The target is the entry exclusion lipoprotein TrbK, from Gammaproteobacteria.

Target sequence: MRLSLLALFSITLFACNEESKEMTVYDYLVNKPLLDSDMQNCISGKENNVHKCDIVKSAYNRYNFFEEGLYSEKDLKEFGKK

Starting antibody Fv, with heavy chain (HC) and light chain (LC) each numbered sequentially: VH: QVQLVQSGAEVKKPGSSVKVSCKASGYTFSTSNIHWVRQAPGQGLEWMGIIFIFFDATYYNQRFKGRVTITADESTSTAYMELSSLRSEDTAVYYCARPSGSYYAIAYWGQGTLVTVSS VL: DIVMTQTPLSLSVTPGQPASISCRSSQSLVNVVGETQLHWYLQKPGQSPQLLIYKASNRASGVPDRFSGSGSGTDFTLKISRVEAEDVGVYYCMQQYQAPKTFGQGTKLEIK

A model of the two together, with the target as the first chain:
């Protein structure tokens, strides 16, 4: 009995509703590995959500300023707004 | 290997300007920030400012507001620091420096440029 | 501006003996990702500064394991387990938590 193959196929088609919460610019600034990964996906076209990739690109462009300590607490709170 | 090679020592009169160069090699110039730090004789280190070359953006220590200009020329892989309205207190060794890419602490320093301001 | 205060301002150490240098910041240097933005530099006589310790406790590439950094928040320590003649120079702590970036006033280490 090979019921597991049909279950796996059905899960892959309809199990996509567990979407993670939409990431903010702040969320990417504090998670460099994810920022780098998602930036690569946006550049390559593997990720094609325009809004998400705008957020990713904004965080990527700001990362060096963040690391250099040039953003205030007020700036970081603004980057956390959706 | 990363190198930052600075222009030679200068002697200046009060009220004049100096422009120190910092030629980078061993990496892609636009991928790293350049800091400028000075050290008066027998004194500690003083951070002057930073340029983000990729973004052509600068940030200055407010102690130098209006007197320091930091620029870069990507075609020659060279950063510049210009200090105007020189005073005797500006006599110092001026360093350019860049961070390590892996941990973002300043790690590579130029050899320093002595600027002497005297009448 | 964040004030960085080093103690002592100078010390004289017999070769092979330990040394300890303290640095205190006027506010916490821990950023929003929990990283401590405190670095240690050595300036040997006639040389440019060189990075020893980054983010309070991590040795930079090529730095001997007799150098260690510790501390949290506002109080930091650089230790040399066995001082050697090549360790002579001025030690600076530096904060990268916010601009303007600031250094301690330096600790001159001499051989006794």
């Amino acid at each position: 009995m090979r019921l597991s193959l049909l279950a796996l196929f059905s899960i892959t088609l309809f199990a996509c509703n567990e979407e993670s919460k939409e990431m903010t610019v702040y969320d990417y600034l504090v998670n460099k590995p994810l920022l780098d990964s998602d930036m690569q996906n946006c550049i390559s076209g593997k990720e094609n959500n325009v809004h998400k990739c705008d957020i990713v690109k904004s965080a990527y462009n700001r990362y060096n300023f963040f690391e250099e300590g040039l953003y205030s607490e007020k700036d970081l709170k603004e980057f956390g707004k959706k | 290997q990363v190198q930052l090679v600075q222009s030679g020592a200068e002697v200046k009169k009060p009220g004049s300007s100096v422009k120190v160069s910092c030629k980078a090699s061993g990496y892609t110039f636009s991928t790293s920030n350049i800091h400028w730090v000075r050290q008066a004789p027998g004194q500690g280190l003083e951070w002057m400012g930073i340029i983000f070359i990729f973004f052509d953006a600068t940030y200055y220590n407010q102690r130098f507001k209006g007197r320091v200009t930091i620029t870069a020329d990507e075609s020659t892989s060279t950063a510049y620091m210009e200090l105007s309205s020189l005073r005797s207190e500006d006599t110092a060794v001026y360093y350019c420096a860049r961070p390590s890419g892996s941990y973002y602490a300043i790690a590579y320093w130029g050899q320093g440029t002595l600027v002497t301001v005297s009448s | 501006d964040i004030v960085m205060t080093q103690t002592p301002l100078s010390l004289s150490v017999t070769p092979g003996q330990p040394a300890s240098i303290s640095c205190r910041s006027s506010q916490s240097l821990v950023n929003v990702v929990g990283e401590t933005q405190l670095h240690w530099y050595l300036q040997k006589p006639g040389q440019s500064p060189q990075l020893l310790i980054y983010k309070a406790s991590n040795r930079a590439s090529g730095v001997p394991d007799r150098f260690s950094g510790s501390g949290s928040g506002t109080d930091f320590t650089l230790k040399i387990s066995r001082v050697e003649a090549e360790d002579v120079g001025v030690y600076y702590c530096m904060q990268q938590y916010q601009a303007p970036k600031t250094f301690g006033q330096g600790t001159k280490l001499e051989i006794k």

All structures, and all gains, losses and ties in binding, are computational estimates rather than measurements.

## Trial 1: HC A57M

The substitution under evaluation is HC A57M, and the result is predicted to bind about as tightly as the running best, here the starting design. In CDR-H2, alanine and methionine both rest against target Phe65. The longer side chain finds no new partner, which may be why it adds little. Alanine stays.

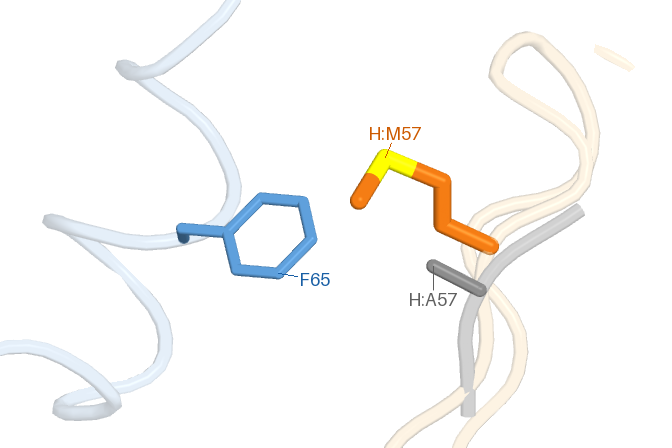
HC A57M beside target Phe65, with the old side chain in gray, the new one in orange and the target in blue. Dashes in these pictures mark polar contacts in a single prediction; the text follows the consensus of the predictions, so the two can differ.

## Trial 2: HC I50R

HC I50R is likely a setback for predicted binding. HC Ile50, in CDR-H2, lies against target Glu68. Arginine might seem a natural partner for that acid, but the variant cannot be placed reliably on the target. Perhaps the site lacks room for a long, charged side chain. Isoleucine is kept.

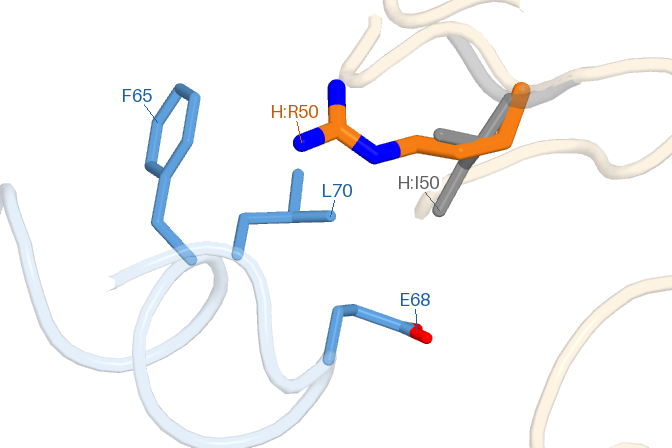
HC I50R laid onto the earlier design's pose, with target Phe65, Glu68 and Leu70.

## Trial 3: LC K101Y

Computed affinity after LC K101Y stands below that of the running best. LC Lys101, in CDR-L3, forms a salt bridge with target Glu68 and hydrogen-bonds to its backbone. Tyrosine has no positive charge to sustain the bridge, a plausible cause of the loss, although the variant's own contacts are uncertain. The substitution is dropped.

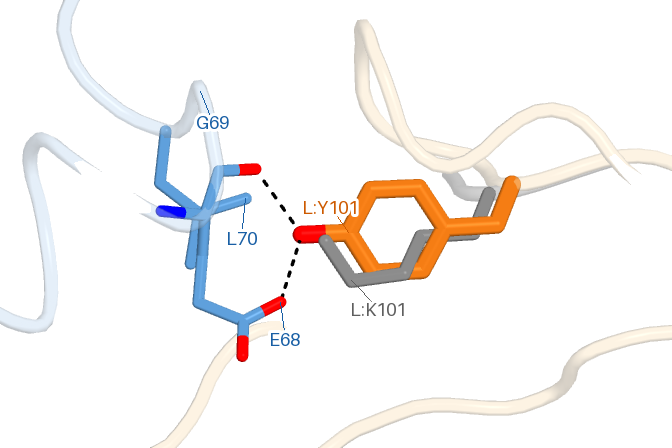
LC K101Y with target Glu68, Gly69 and Leu70.

## Trial 4: LC K101R

Modeling suggests that, upon LC K101R, the binder loses affinity for the target. Arginine preserves the charge that lysine offers target Glu68, yet no dependable binding arrangement emerges. Together with the tyrosine result, this suggests that the site needs lysine's slim shape and compact charged tip. The starting design remains the running best.

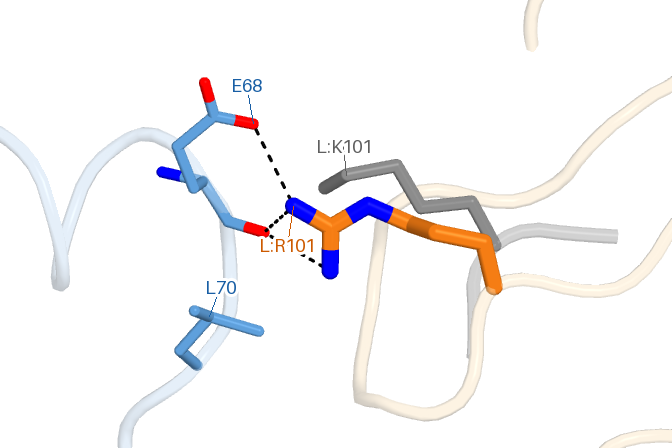
LC K101R with target Glu68 and Leu70.

## Trial 5: HC F55T

With HC F55T, the binder is expected to hold the target about as tightly as the running best. HC Phe55, in CDR-H2, leans on target Asn61 and Phe65, whereas threonine makes no lasting contact. Since the ring can go at little cost, its contacts probably contribute little. Phenylalanine is retained.

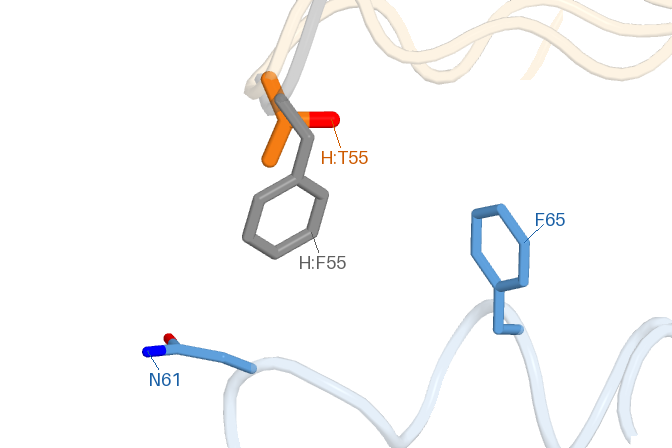
HC F55T with target Asn61 and Phe65.

## Trial 6: LC Q96H

LC Q96H is a predicted improvement. Glutamine at this CDR-L3 position hydrogen-bonds to the backbone of target Glu67. Histidine instead hydrogen-bonds to target Glu68 and lies against it, while the backbone of HC Thr31 gains a hydrogen bond to target Asn64. A polar ring may suit this site because it offers both a hydrogen-bond donor and a flat packing surface. This design becomes the running best.

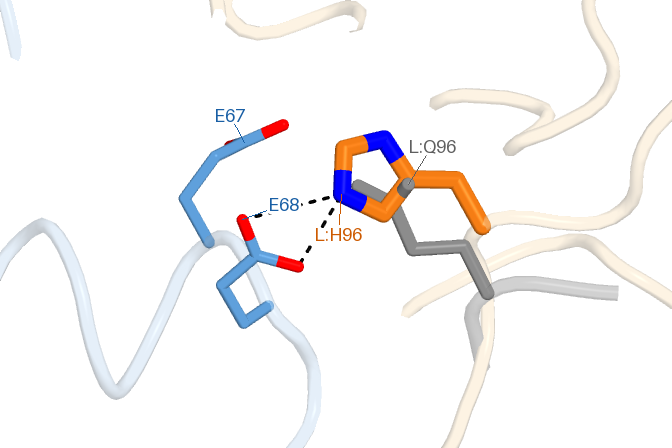
LC Q96H with target Glu67 and Glu68.

## Trial 7: HC F52L, HC F55N and LC H96Q

Predicted affinity after HC F52L, HC F55N and LC H96Q stands far below that of the running best. In CDR-H2, HC Phe52 spans target Asn64, Phe65, Glu68 and Leu70, of which leucine reaches only Asn64 and Phe65. HC Asn55 gives up the old ring's contact with target Asn61. LC Gln96 still hydrogen-bonds to target Glu68 but lacks histidine's packing.

Hydrogen bonds from HC Thr31 to target Asn64 and from LC Gln37 to target Glu67 also disappear. Thinner packing around target Glu68 is a reasonable explanation, but no single substitution can be blamed. None is carried forward.

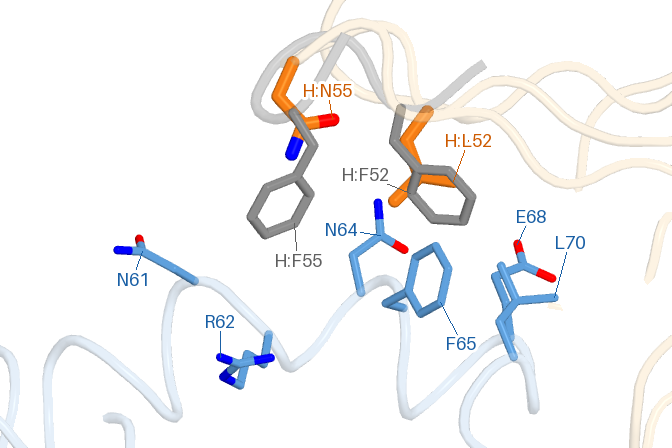
HC F52L and HC F55N with target Asn61, Arg62, Asn64, Phe65, Glu68 and Leu70.

## Trial 8: LC V33A

Modeling suggests that, upon LC V33A, the binder gains a great deal of affinity. In CDR-L1, valine and alanine both touch target Val30 and Phe66. Elsewhere, LC Gln37 gains a hydrogen bond to the backbone of target Glu67, and HC Phe55 loses its hold on target Asn61. The smaller side chain may let the loop settle more comfortably, though the contacts do not fully explain so large a gain. The running best now includes LC Ala33.

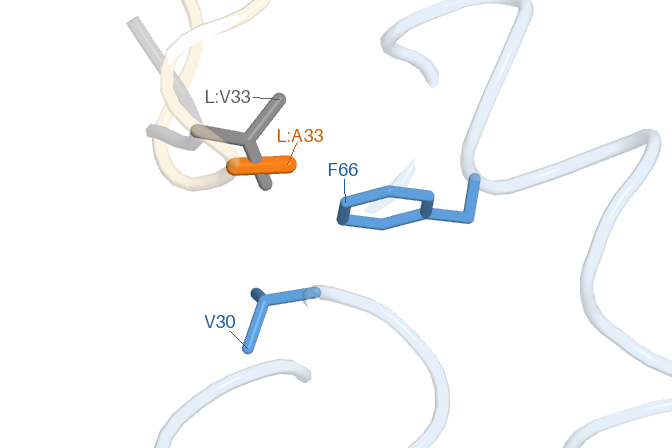
LC V33A with target Val30 and Phe66.

## Trial 9: HC F55Y

HC F55Y gives a binder predicted to be about as tight as the running best. HC Phe55 now only grazes target Asn61 and Phe65, and tyrosine makes a hydrogen bond to the backbone of that asparagine. The new bond may merely replace one to water. As with threonine, the position appears tolerant, and the running best is unchanged.

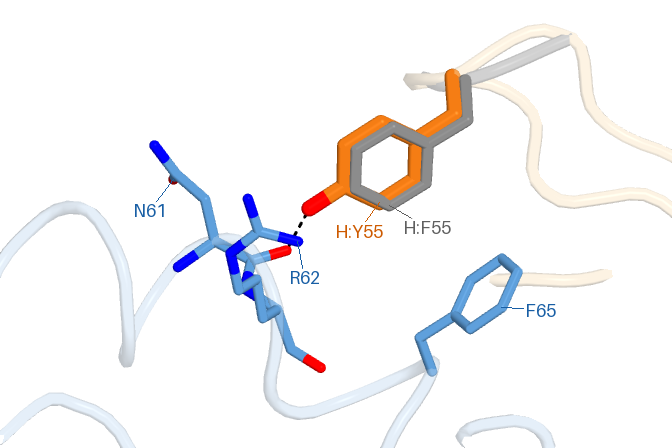
HC F55Y with target Asn61, Arg62 and Phe65.

## Trial 10: HC H35A

HC H35A is predicted to be a large setback. HC His35, in CDR-H1, hydrogen-bonds to target Glu68, while alanine has no persistent contact with the target. An enclosed carboxylate needs donors to replace the water it sheds, so removing histidine may leave both a cavity and an unsatisfied charge. Histidine stays.

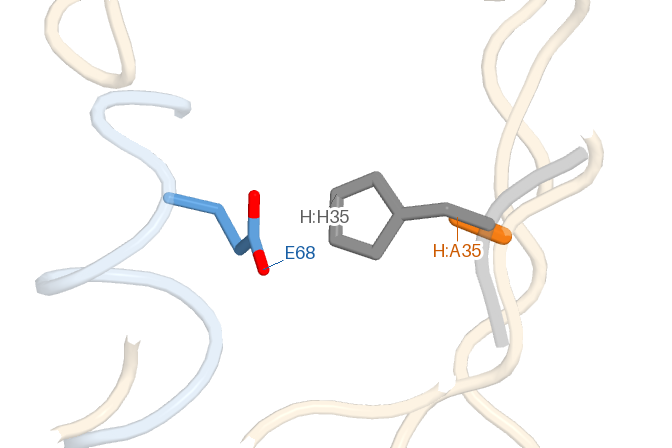
HC H35A with target Glu68.

## Trial 11: LC K55V, H96Y and Q98H

Computed affinity after LC K55V, H96Y and Q98H falls far below that of the running best. Beforehand, LC Lys55 in CDR-L2 forms a salt bridge with target Glu67. In CDR-L3, LC His96 bonds to and rests against target Glu68, and LC Gln98 just brushes target Glu68 and Gly69.

The variant's position on the target is too uncertain to describe. Valine cannot keep the salt bridge, and tyrosine may crowd target Glu68, but the effects cannot be separated. All three substitutions are discarded.

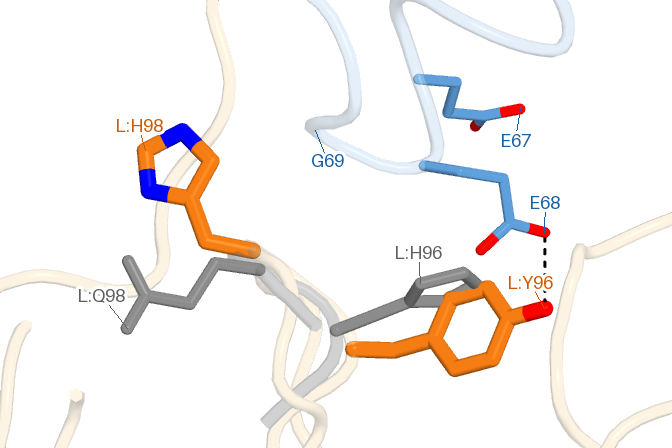
LC H96Y and LC Q98H with target Glu67, Glu68 and Gly69.

## Trial 12: HC Y103H, LC E35K and LC Q37K

Modeling suggests that, with HC Y103H, LC E35K and LC Q37K, the binder gains affinity. In CDR-L1, LC Gln37 hydrogen-bonds to the backbone and side chain of target Glu67. Lysine keeps the backbone bond and meets the side chain with a salt bridge.

Neither HC position 103, in CDR-H3, nor LC position 35, in CDR-L1, engages the target consistently before or after. However, LC Glu35 lies near target Glu67 in the starting design, so reversing its charge may ease repulsion. Better charge matching is a plausible reading, though no substitution is tested alone. All three enter the running best.

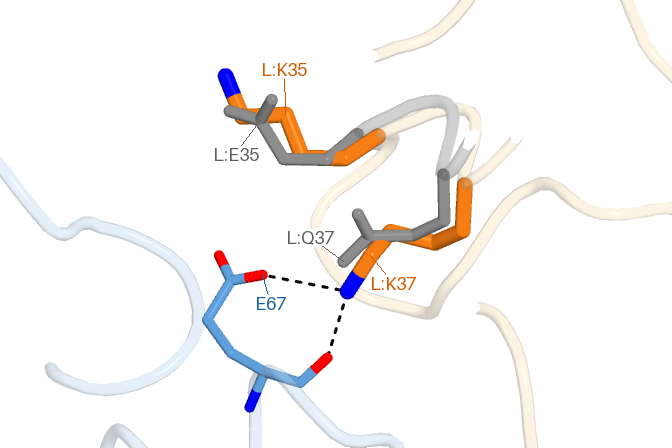
LC Q37K and LC E35K with target Glu67.

## Trial 13: LC A33F, K37Y and H96Q

Under evaluation are LC A33F, K37Y and H96Q, and the resulting binder is predicted to be far looser than the running best. LC Phe33 keeps alanine's contacts with target Val30 and Phe66 and adds target Tyr26, but neighboring LC Val32 loses target Tyr26, Phe66 and Leu76. LC Tyr37 touches and hydrogen-bonds to target Glu67, without lysine's salt bridge or backbone bond. LC Gln96 bonds to target Glu68 and the backbone of target Glu67, without histidine's packing.

The bulky LC Phe33 may displace its loop, consistent with alanine's advantage over valine, but the other substitutions could matter as much. None is kept.

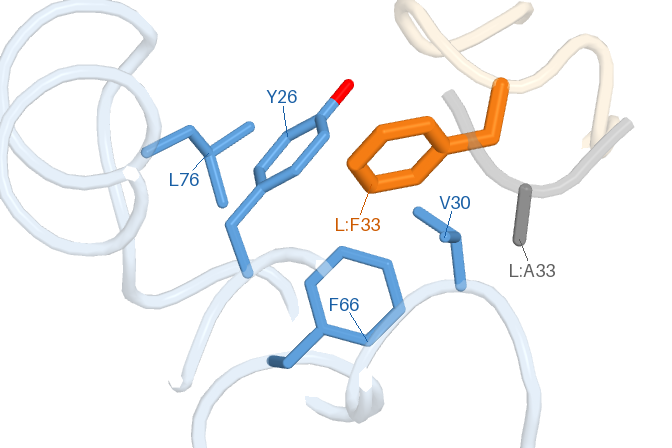
LC A33F with target Tyr26, Val30, Phe66 and Leu76.

## Trial 14: HC Y104H

HC Y104H is likely a wash for predicted binding. HC Tyr104, in CDR-H3, lies against target Lys32, Tyr63 and Glu67. Histidine loses the lysine contact but keeps the others, suggesting that a smaller ring covers the surface that matters. Tyrosine remains in the running best.

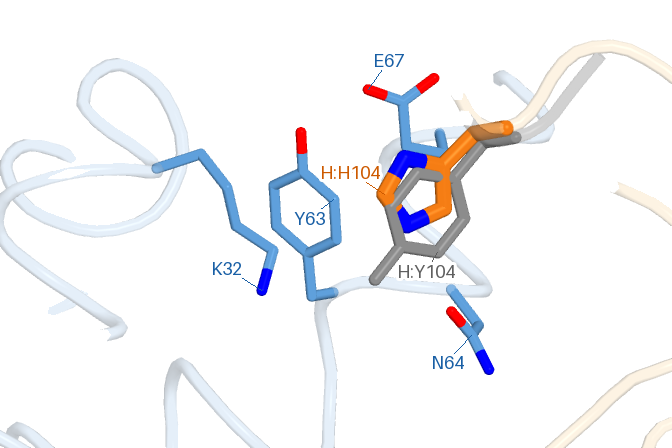
HC Y104H with target Lys32, Tyr63, Asn64 and Glu67.

## Trial 15: HC F52N, HC F55L and LC V32I

Expected affinity after HC F52N, HC F55L and LC V32I stands below that of the running best. HC Asn52 keeps target Phe65 but loses target Asn64, Glu68 and Leu70. HC Leu55 touches target Phe65 as phenylalanine does. In CDR-L1, LC Ile32 retains target Tyr26 and Phe66 but loses target Leu76.

Other contacts shift. HC Asn33 gains a hydrogen bond to the backbone of target Asn64, HC Ile50 reaches target Leu70 and HC Phe54 reaches target Asn61, while HC Tyr59 leaves target Phe65. These gains may fail to make up for the broad HC Phe52 ring, although its role is not isolated. The substitutions are dropped.

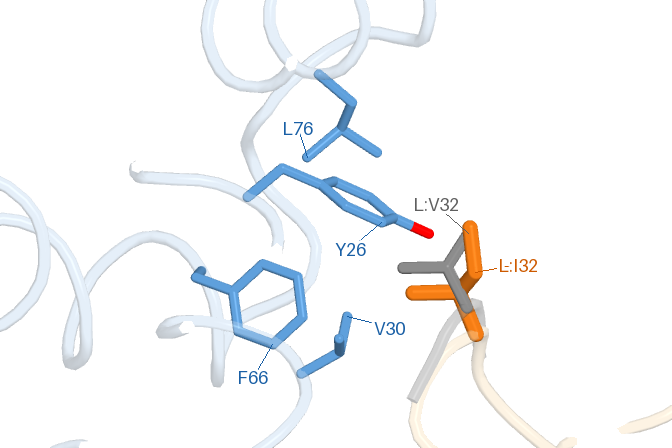
LC V32I with target Tyr26, Val30, Phe66 and Leu76.

## What the target wants from a binder

The overall best comes from trial 12 and carries HC Y103H with LC V33A, E35K, Q37K and Q96H. It is predicted to bind far better than the starting design, through a confidently modeled interface.

Final sequence: VH: QVQLVQSGAEVKKPGSSVKVSCKASGYTFSTSNIHWVRQAPGQGLEWMGIIFIFFDATYYNQRFKGRVTITADESTSTAYMELSSLRSEDTAVYYCARPSGSHYAIAYWGQGTLVTVSS VL: DIVMTQTPLSLSVTPGQPASISCRSSQSLVNVAGKTKLHWYLQKPGQSPQLLIYKASNRASGVPDRFSGSGSGTDFTLKISRVEAEDVGVYYCMQHYQAPKTFGQGTKLEIK

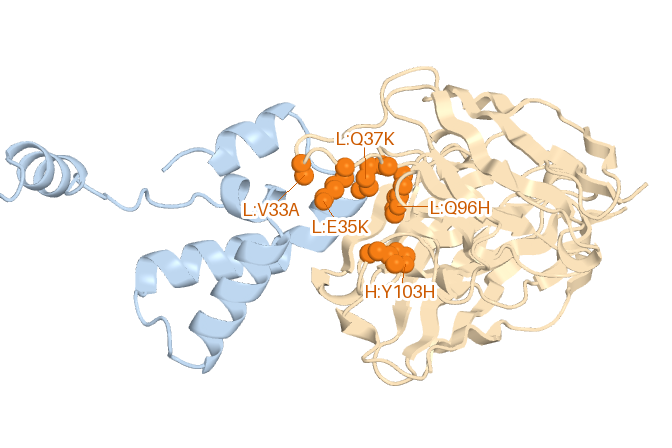
The whole final complex, with the target in pale blue, the binder in pale orange and side chains that differ from the start as orange spheres.

The predictions favor surrounding target Glu67 and Glu68 with well-fitted donors and positive charges. LC Lys37 and LC Lys55 pair with target Glu67. Target Glu68 takes a salt bridge from LC Lys101, hydrogen bonds from HC Asn33, HC His35 and LC His96, and nonpolar contact from HC Ile50.

Around this polar center, they favor a small side chain at LC position 33, facing target Val30 and Phe66, with LC Val32 packed alongside. A broad aromatic ring at HC position 52 also appears useful, though the evidence for it and for LC Val32 comes from combined substitutions. HC positions 55, 57 and 104 tolerate the single replacements tried, without clear gain.

The predictions argue against removing HC His35, replacing LC Lys101 or, less certainly, adding bulk at LC position 33. They also argue against adding charge without regard to shape: arginine lowers predicted affinity at both HC position 50 and LC position 101, even with target Glu68 close by.